# Fitting a minibinder to a Novosphingobium transcriptional regulator

How do you cover a greasy surface that has charges around its edges? This site, on a transcriptional regulator from Novosphingobium, presents helices rich in leucine and valine, interspersed with glutamine and bordered by acids and arginines. A binder has to bury the hydrocarbon while leaving the polar groups with partners or water.

Here is the target: MPDPGLKIAQELMADADARHVIAELSCWYDDKIPYAREVARDIGMPVEQLRGILQRLIAGGYATYGPLFREDDGMPIGSSYWLTETGEQLRLVMPGFAQAVLSR

And here is our starting minibinder, 91 residues long: GSIEELIKFAVDINVDEIIKVFKELLKKGKEKEAENYAKFALLLLAKKYIDEGLSKEELKEKLREIIDKVGDGLNDKLKDFLEKNFGIDFN

Here is the predicted structure of the unmutated complex.
């Protein structure tokens, strides 16, 4: 059976903008996860382009969309995106990740 | 997709680069990410060495050297992880 997540990964890996997003996106265990508009600003990418890439990542199981909570009372304050464990694995094997880490 | 299926995207695997990335992630305070990076990088290296035809003993020695270079208290965790995924006995 073909793995639809693998096909999505192949498409993402062929897209330099997608690789940039994968390299910079937060992980689930990060202390602070920025909103999509903040990620788009930091990367220098139109937010609608970023959201399109994020939807492809979600479709492949490499990212998830979820609520953000205020620390003091636990109230939901918005939503954002982060890499899943499988998304971390994709980031590790993708071309250019090491360079991204070392050049920052 | 499983890690084994994602290995197809790994064009070059460089041990010195892996160590540099690992140390840089630790320097940036990203301890969990660094640990995950080391585990997955070692899986990729093991697969590469197996594909290159290394014997079980050659594989064990190569991986042990890399695990020692990673260090930072992760030796047992990395050995356990590789034993679970490849059946390599480091003892």
């Amino acid at each position: 059976m073909p793995d639809p997540g693998l096909k999505i990964a192949q498409e993402l890996m062929a897209d330099a903008d997608a690789r940039h997003v994968i390299a910079e996106l937060s992980c689930w265990y990060d202390d602070k996860i920025p909103y999509a508009r903040e990620v788009a600003r930091d990367i220098g990418m139109p937010v609608e382009q970023l959201r399109g890439i994020l939807q492809r990542l979600i479709a492949g199981g490499y990212a998830t969309y979820g609520p953000l909570f205020r620390e003091d009372d636990g109230m939901p304050i918005g939503s954002s995106y982060w890499l899943t464990e499988t998304g971390e694995q994709l980031r590790l094997v993708m071309p250019g990740f090491a360079q991204a880490v070392l050049s920052r | 997709g499983s890690i084994e299926e994602l290995i197809k995207f790994a064009v070059d695997i460089n041990v010195d680069e892996i160590i540099k990335v690992f140390k840089e992630l630790l320097k940036k305070g990203k301890e969990k990410e660094a640990e995950n990076y080391a585990k997955f990088a070692l899986l990729l290296l093991a697969k590469k060495y197996i594909d290159e035809g290394l014997s079980k003993e050659e594989l064990k020695e190569k991986l042990r050297e890399i695990i020692d270079k990673v260090g930072d208290g992760l030796n047992d965790k990395l050995k356990d992880f590789l034993e679970k995924n490849f059946g390599i006995d480091f003892n």

Every structure and every verdict on binding here comes from computation, with no experiment behind it. We compare each variant with the parent, the best design up to that point. Swaps always refer to the binder.

## 1. F9L+E33S

The binder's F9, in helix 1, lies against target L6, A9, Q10 and M13. Its E33, in helix 3, touches target Y29 and forms a salt bridge with R91.

Predicted affinity falls, and we keep the parent. The model cannot place this variant reliably, so we have no new contacts to read. Leucine may cover too little of the patch, and serine cannot make the salt bridge. Either could matter.

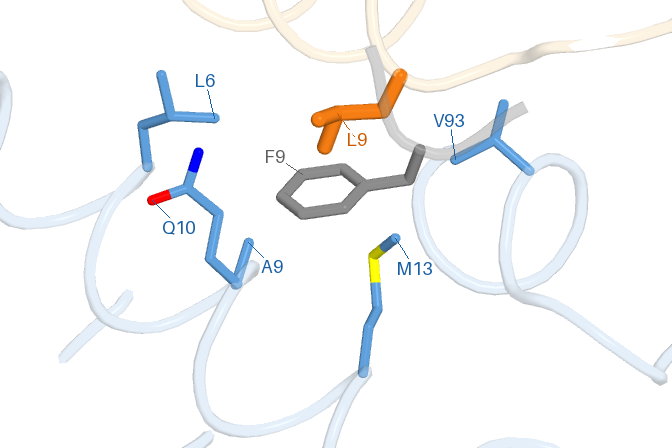
F9L beside target L6, A9, Q10 and M13, with the old side chain gray, the new one orange and target residues blue. Here and below, any dashes link polar atoms that lie close in one sampled model; the discussion ignores those that don't recur across predictions.

## 2. K28D+L44F

The binder's K28, in helix 2, hydrogen-bonds to the backbone of target V101, close to the similarly charged R104. Its L44, in helix 3, touches target L92 and V93.

Predicted binding is essentially unchanged, so the parent stays. The binder sits differently, though: D28 pairs with target R104, and F44 meets target A9, Q10, M13 and L90. These contacts seem to replace the old ones without improving on them.

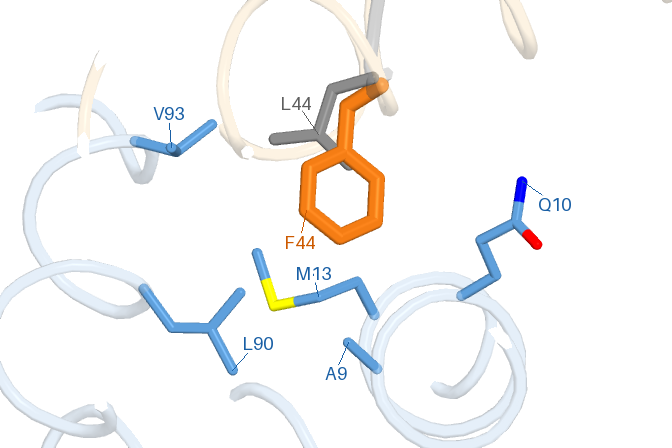
L44F near target A9, Q10, M13 and L90, with the old binder overlaid on the new pose.

## 3. L6Q+F9Y

Both positions are in helix 1. The binder's L6 rests on target Q89 and L90, while F9 covers the patch around target M13.

The result is a large predicted loss, with no dependable pose. Both swaps bring polar groups into largely hydrophobic contacts, where shedding water is probably costly.

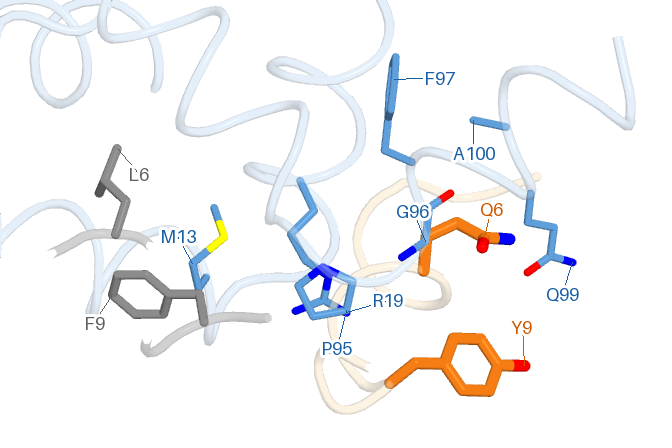
F9Y and L6Q overlaid on the parent's pose, with target M13, R19, P95 and F97 among the residues drawn.

## 4. F9R+V21I

Here we change that same phenylalanine along with the binder's V21, which sits in helix 2 against target A98, V101 and L102.

This variant is much less likely to bind, by the model, and its placement is uncertain. Arginine puts a charge where a ring was packed, and isoleucine may crowd a snug spot. We cannot separate the effects.

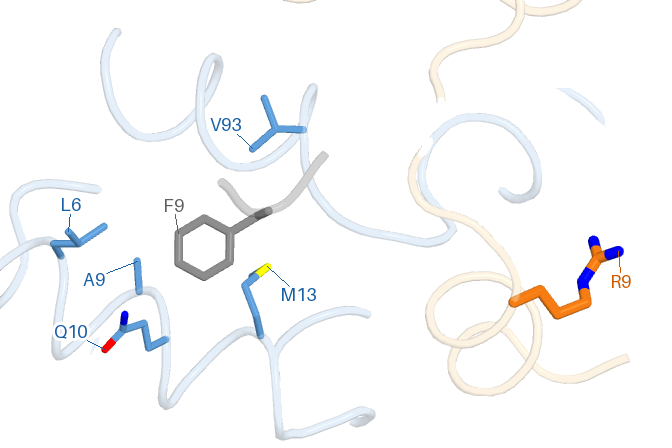
F9R overlaid on the parent's pose, beside target L6, A9, Q10 and M13.

## 5. E17V+A41G

The binder's E17, in helix 2, leans on target A98. Its A41, in helix 3, only grazes target L92.

The pair is predicted to be tolerated, but offers no reason to replace the parent. V17 just brushes target A98, and G41 makes no lasting contact. Elsewhere, binder K8 picks up target Q10 while binder I3 leaves target Q89. Apparently neither original side chain is essential.

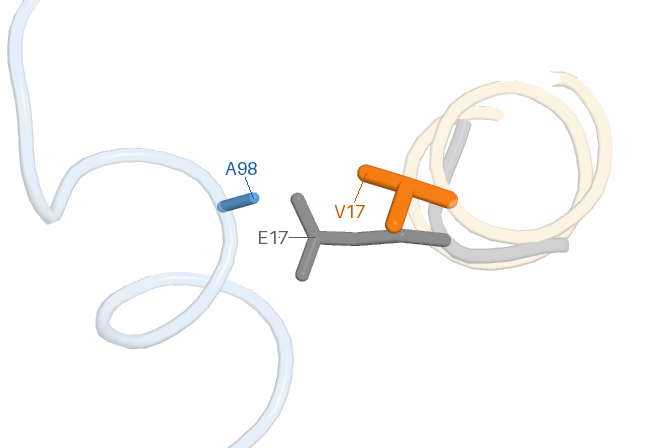
E17V next to target A98.

## 6. E17R+L25V

Again we replace the glutamate facing target A98, now with the binder's L25, which touches target V101 from helix 2.

Predicted binding is sharply reduced, and no convincing complex emerges. Valine is shorter than leucine and less comfortable in a helix, so it may weaken the contact with target V101. The charge reversal at 17 could also contribute.

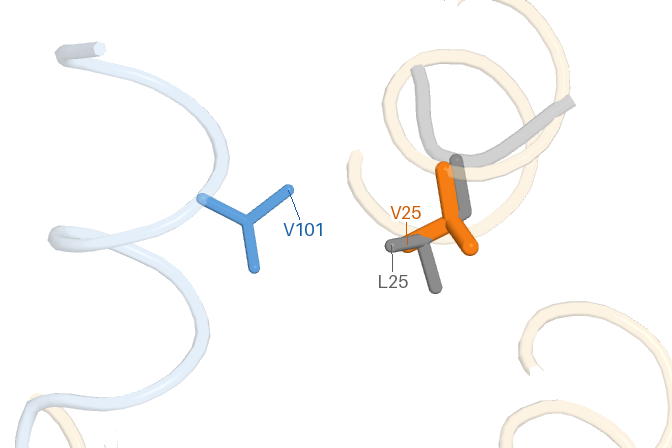
L25V overlaid on the parent's pose, next to target V101.

## 7. L25P+K28E

Both of these binder residues engage target V101: L25 through packing, and K28 through a hydrogen bond to its backbone.

The combination is predicted to be severely damaging, leaving no trustworthy pose. Proline is the likelier cause, since it lacks the backbone NH that a helix needs, and an acid at 28 was accommodated in variant 2.

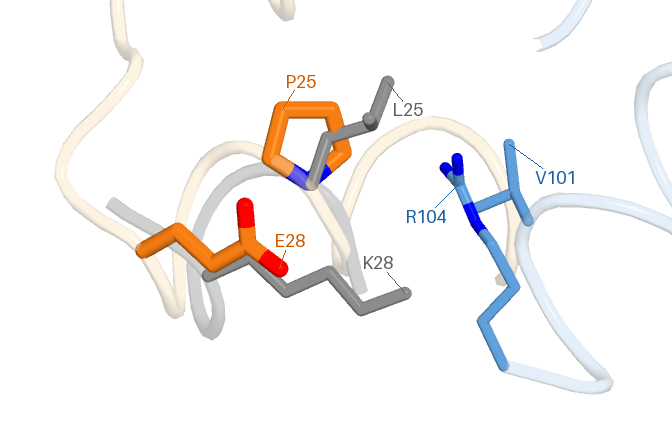
K28E and L25P overlaid on the parent's pose, near target V101 and R104.

## 8. K28P+K32L

The binder's K28 reaches the backbone of target V101 from helix 2, and its K32 lies against target Y29 from helix 3.

Predicted affinity drops steeply, and the model finds no clear docking position. Proline may distort the end of helix 2, although we cannot rule out a cost from leucine at 32.

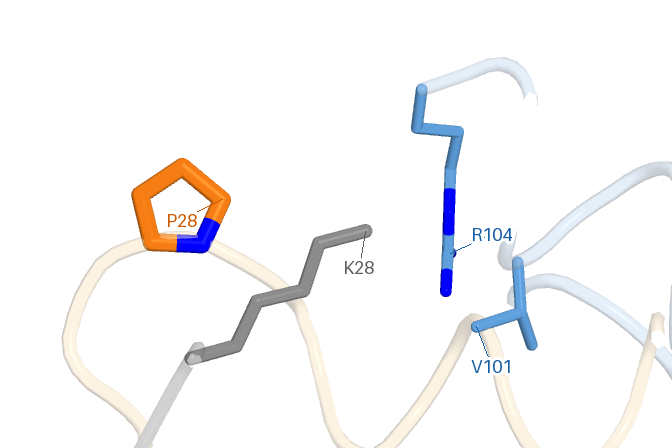
K28P overlaid on the parent's pose, near target V101 and R104.

## 9. E24D+N36A

The binder's E24, in helix 2, packs against target V101. Its N36, in helix 3, hydrogen-bonds to target E88.

We get a large predicted loss and an unresolved pose. Aspartate offers less hydrocarbon for packing and forms helices less readily, while alanine has no side-chain hydrogen bond to give. Both are plausible costs.

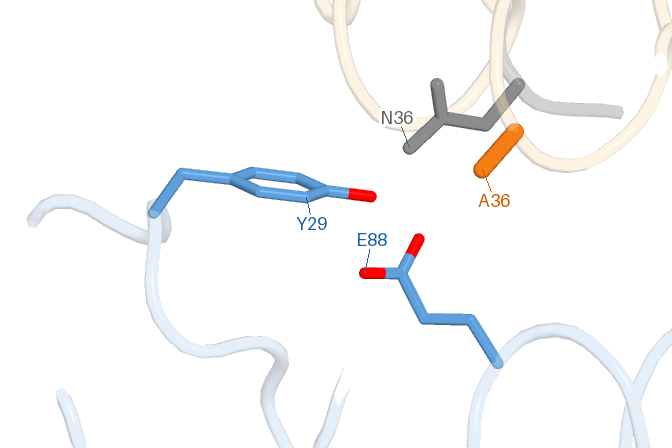
N36A overlaid on the parent's pose, near target Y29 and E88.

## 10. L6I+F40Y

The binder's L6 touches target Q89 and L90. Its F40, in helix 3, lies on target Q89 and L92.

Predicted binding is improved, and this becomes the parent. I6 retains leucine's partners. Y40 gives up target L92 but both packs against and hydrogen-bonds to Q89. Binder N36 also packs against target E88, while binder E33 comes near that same acid. Tyrosine's ability to combine packing with a polar bond may help, but isoleucine could share the credit.

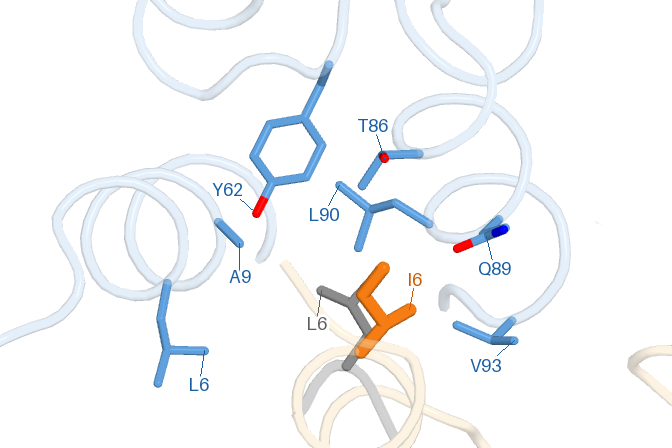
L6I among target residues including Y62, T86, Q89, L90 and V93.

## 11. V11T+Y37F

We now build on L6I+F40Y. The binder's V11, in a loop, touches target P95, and its Y37, in helix 3, rests on target L92 and F97.

By the model, this variant is far less likely to bind, and it has no reliable pose. Threonine adds a hydroxyl at a nonpolar contact, while phenylalanine removes one at 37. Either may matter, though the parent's contacts reveal no role for that tyrosine hydroxyl.

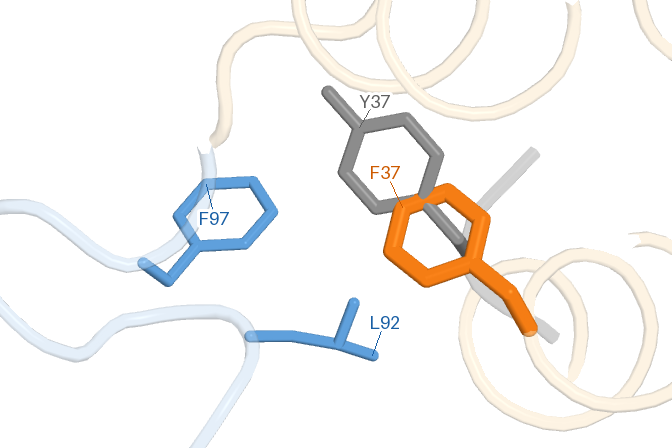
Y37F beside target L92 and F97.

## 12. F9M+E33D

In this parent, binder F9 reaches target L90 as well as L6, A9, Q10 and M13. Binder E33 pairs with target R91, sits near E88 and makes a backbone hydrogen bond with Y29.

Predicted binding is greatly reduced, with no settled placement. These swaps preserve hydrophobicity and charge, so geometry is the suspect: methionine lacks the flat ring, and aspartate may fall short of target R91.

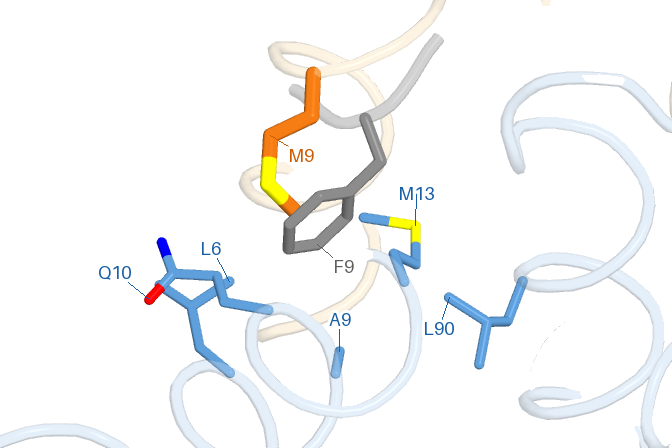
F9M beside target L6, A9, Q10, M13 and L90.

## 13. V21I+Y37L

The binder's V21 nestles against target A98, V101 and L102, while its Y37 covers target L92 and F97.

The swaps are predicted to be strongly damaging, and the pose is again uncertain. V21I also appeared in the large predicted loss of variant 4, which fits crowding without proving it. Leucine may also be a poor substitute at 37.

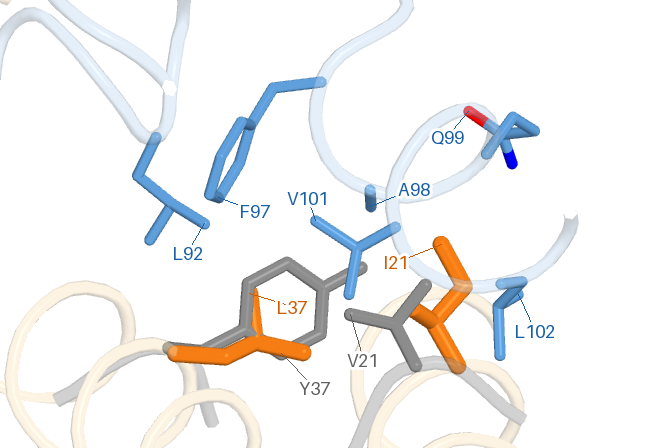
V21I and Y37L near target L92, F97, A98, V101 and L102.

## 14. E5D+Y37H

The binder's E5, in helix 1, touches target L6 and lies close to the negatively charged D3. Its Y37 sits on target L92 and F97.

Here we see a large predicted gain, and both swaps pass into the new parent. D5 keeps the same neighbors, including the acid, and H37 holds target L92 but releases F97. Elsewhere, binder G1 makes a backbone-to-backbone hydrogen bond with target G60, binder I6 reaches target T86, and binder K8 meets target L6. Binder V11 leaves target P95, binder E33 moves away from target E88, and binder N36 loses its hydrogen bond to that residue.

The local contacts do not explain the gain. Perhaps the shorter acid or the compact, polar ring lets the whole binder settle better.

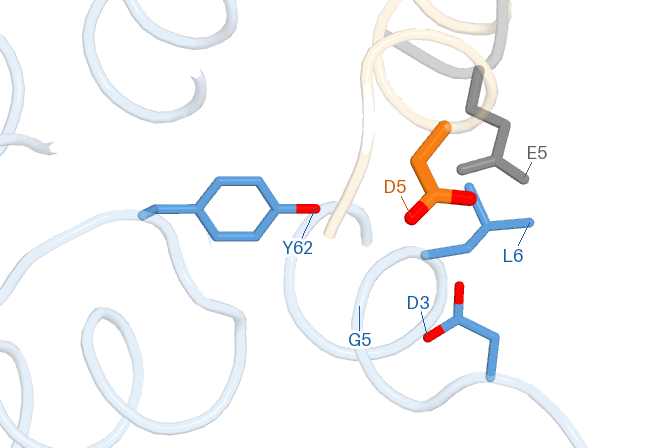
E5D beside target D3, G5, L6 and Y62.

## 15. E17N+K20E

Our parent now carries E5D+L6I+Y37H+F40Y. In its helix 2, E17 touches target A98 and K20 touches target L102.

Predicted affinity falls a long way, although a pose survives. N17 hardly meets target A98, while E20 still touches L102. Binder I18 loses target L92, and binder E33 moves away from target D30. Valine's similarly faint contact at 17 was tolerated, so losing A98 seems an insufficient explanation. Asparagine's weak helix preference or the charge reversal at 20 might shift the helix.

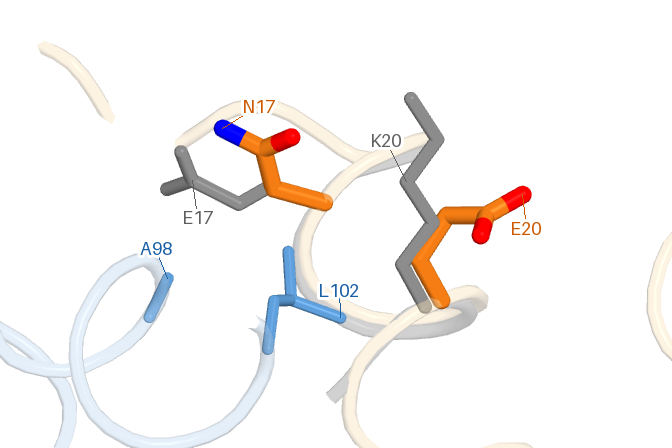
K20E and E17N beside target A98 and L102.

## 16. F9Q+N36K

The binder's F9 covers target L6, A9, Q10 and M13. Its N36 now hydrogen-bonds to target Y29.

This pair brings a large predicted loss and no credible pose, so we keep the parent. Glutamine trades a broad nonpolar face for an amide, and lysine may be too long to reproduce asparagine's bond.

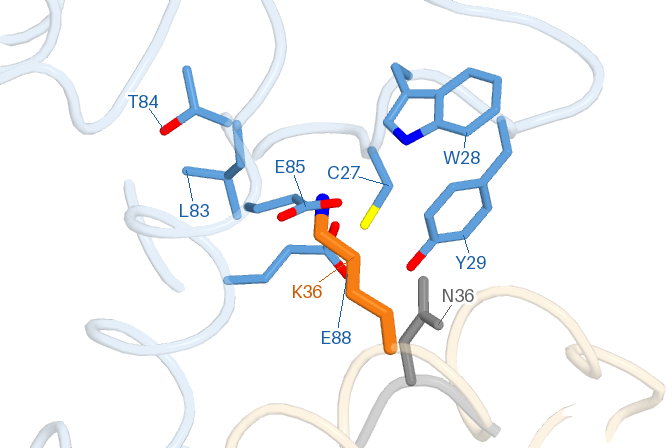
N36K overlaid on the parent's pose, with target Y29, E85 and E88 among the residues drawn.

## What this target wants

The best design overall is variant 14, carrying E5D+L6I+Y37H+F40Y. Its predicted binding is far better than the starting design's, and its interface is modelled with confidence.

Its sequence is: GSIEDIIKFAVDINVDEIIKVFKELLKKGKEKEAENHAKYALLLLAKKYIDEGLSKEELKEKLREIIDKVGDGLNDKLKDFLEKNFGIDFN

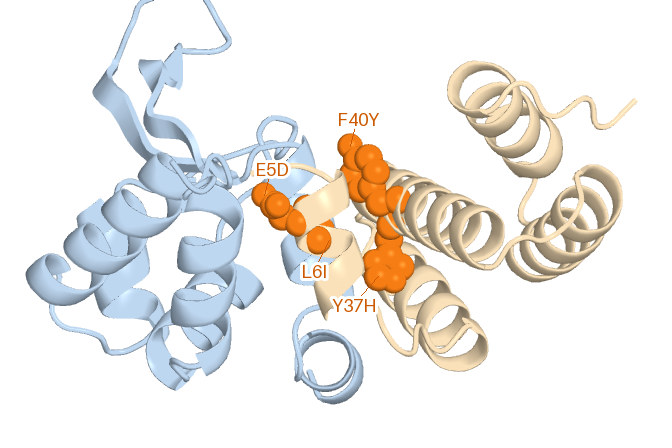
The whole final complex, with the target pale blue, the binder pale orange and side chains that differ from the start as orange spheres.

Because the swaps came in pairs, single-position preferences remain inferences. In helix 1, the predictions favor a branched hydrophobe at 6, where isoleucine contacts target Y62, T86, Q89, L90 and V93, and phenylalanine at 9, against target L6, A9, Q10 and M13. Every variant that replaces F9 shows a predicted loss.

In helix 2, they favor keeping the binder's compact V21, with E24 and L25, around target V101, and K20 against target L102.

In helix 3, they favor binder E33 for the salt bridge to target R91, and N36 for its hydrogen bond to target Y29. Histidine at 37, against target L92, is favored together with aspartate at 5. Tyrosine at 40, introduced with I6, ends up packing against target E85, E88 and Q89 without its earlier hydrogen bond.

The predictions argue against proline in helix 2, polar side chains at 6 and 9, and phenylalanine or leucine at 37, at least in the pairings tried. Above all, they favor matching shape as well as chemistry, since even conservative swaps can bring a large predicted loss.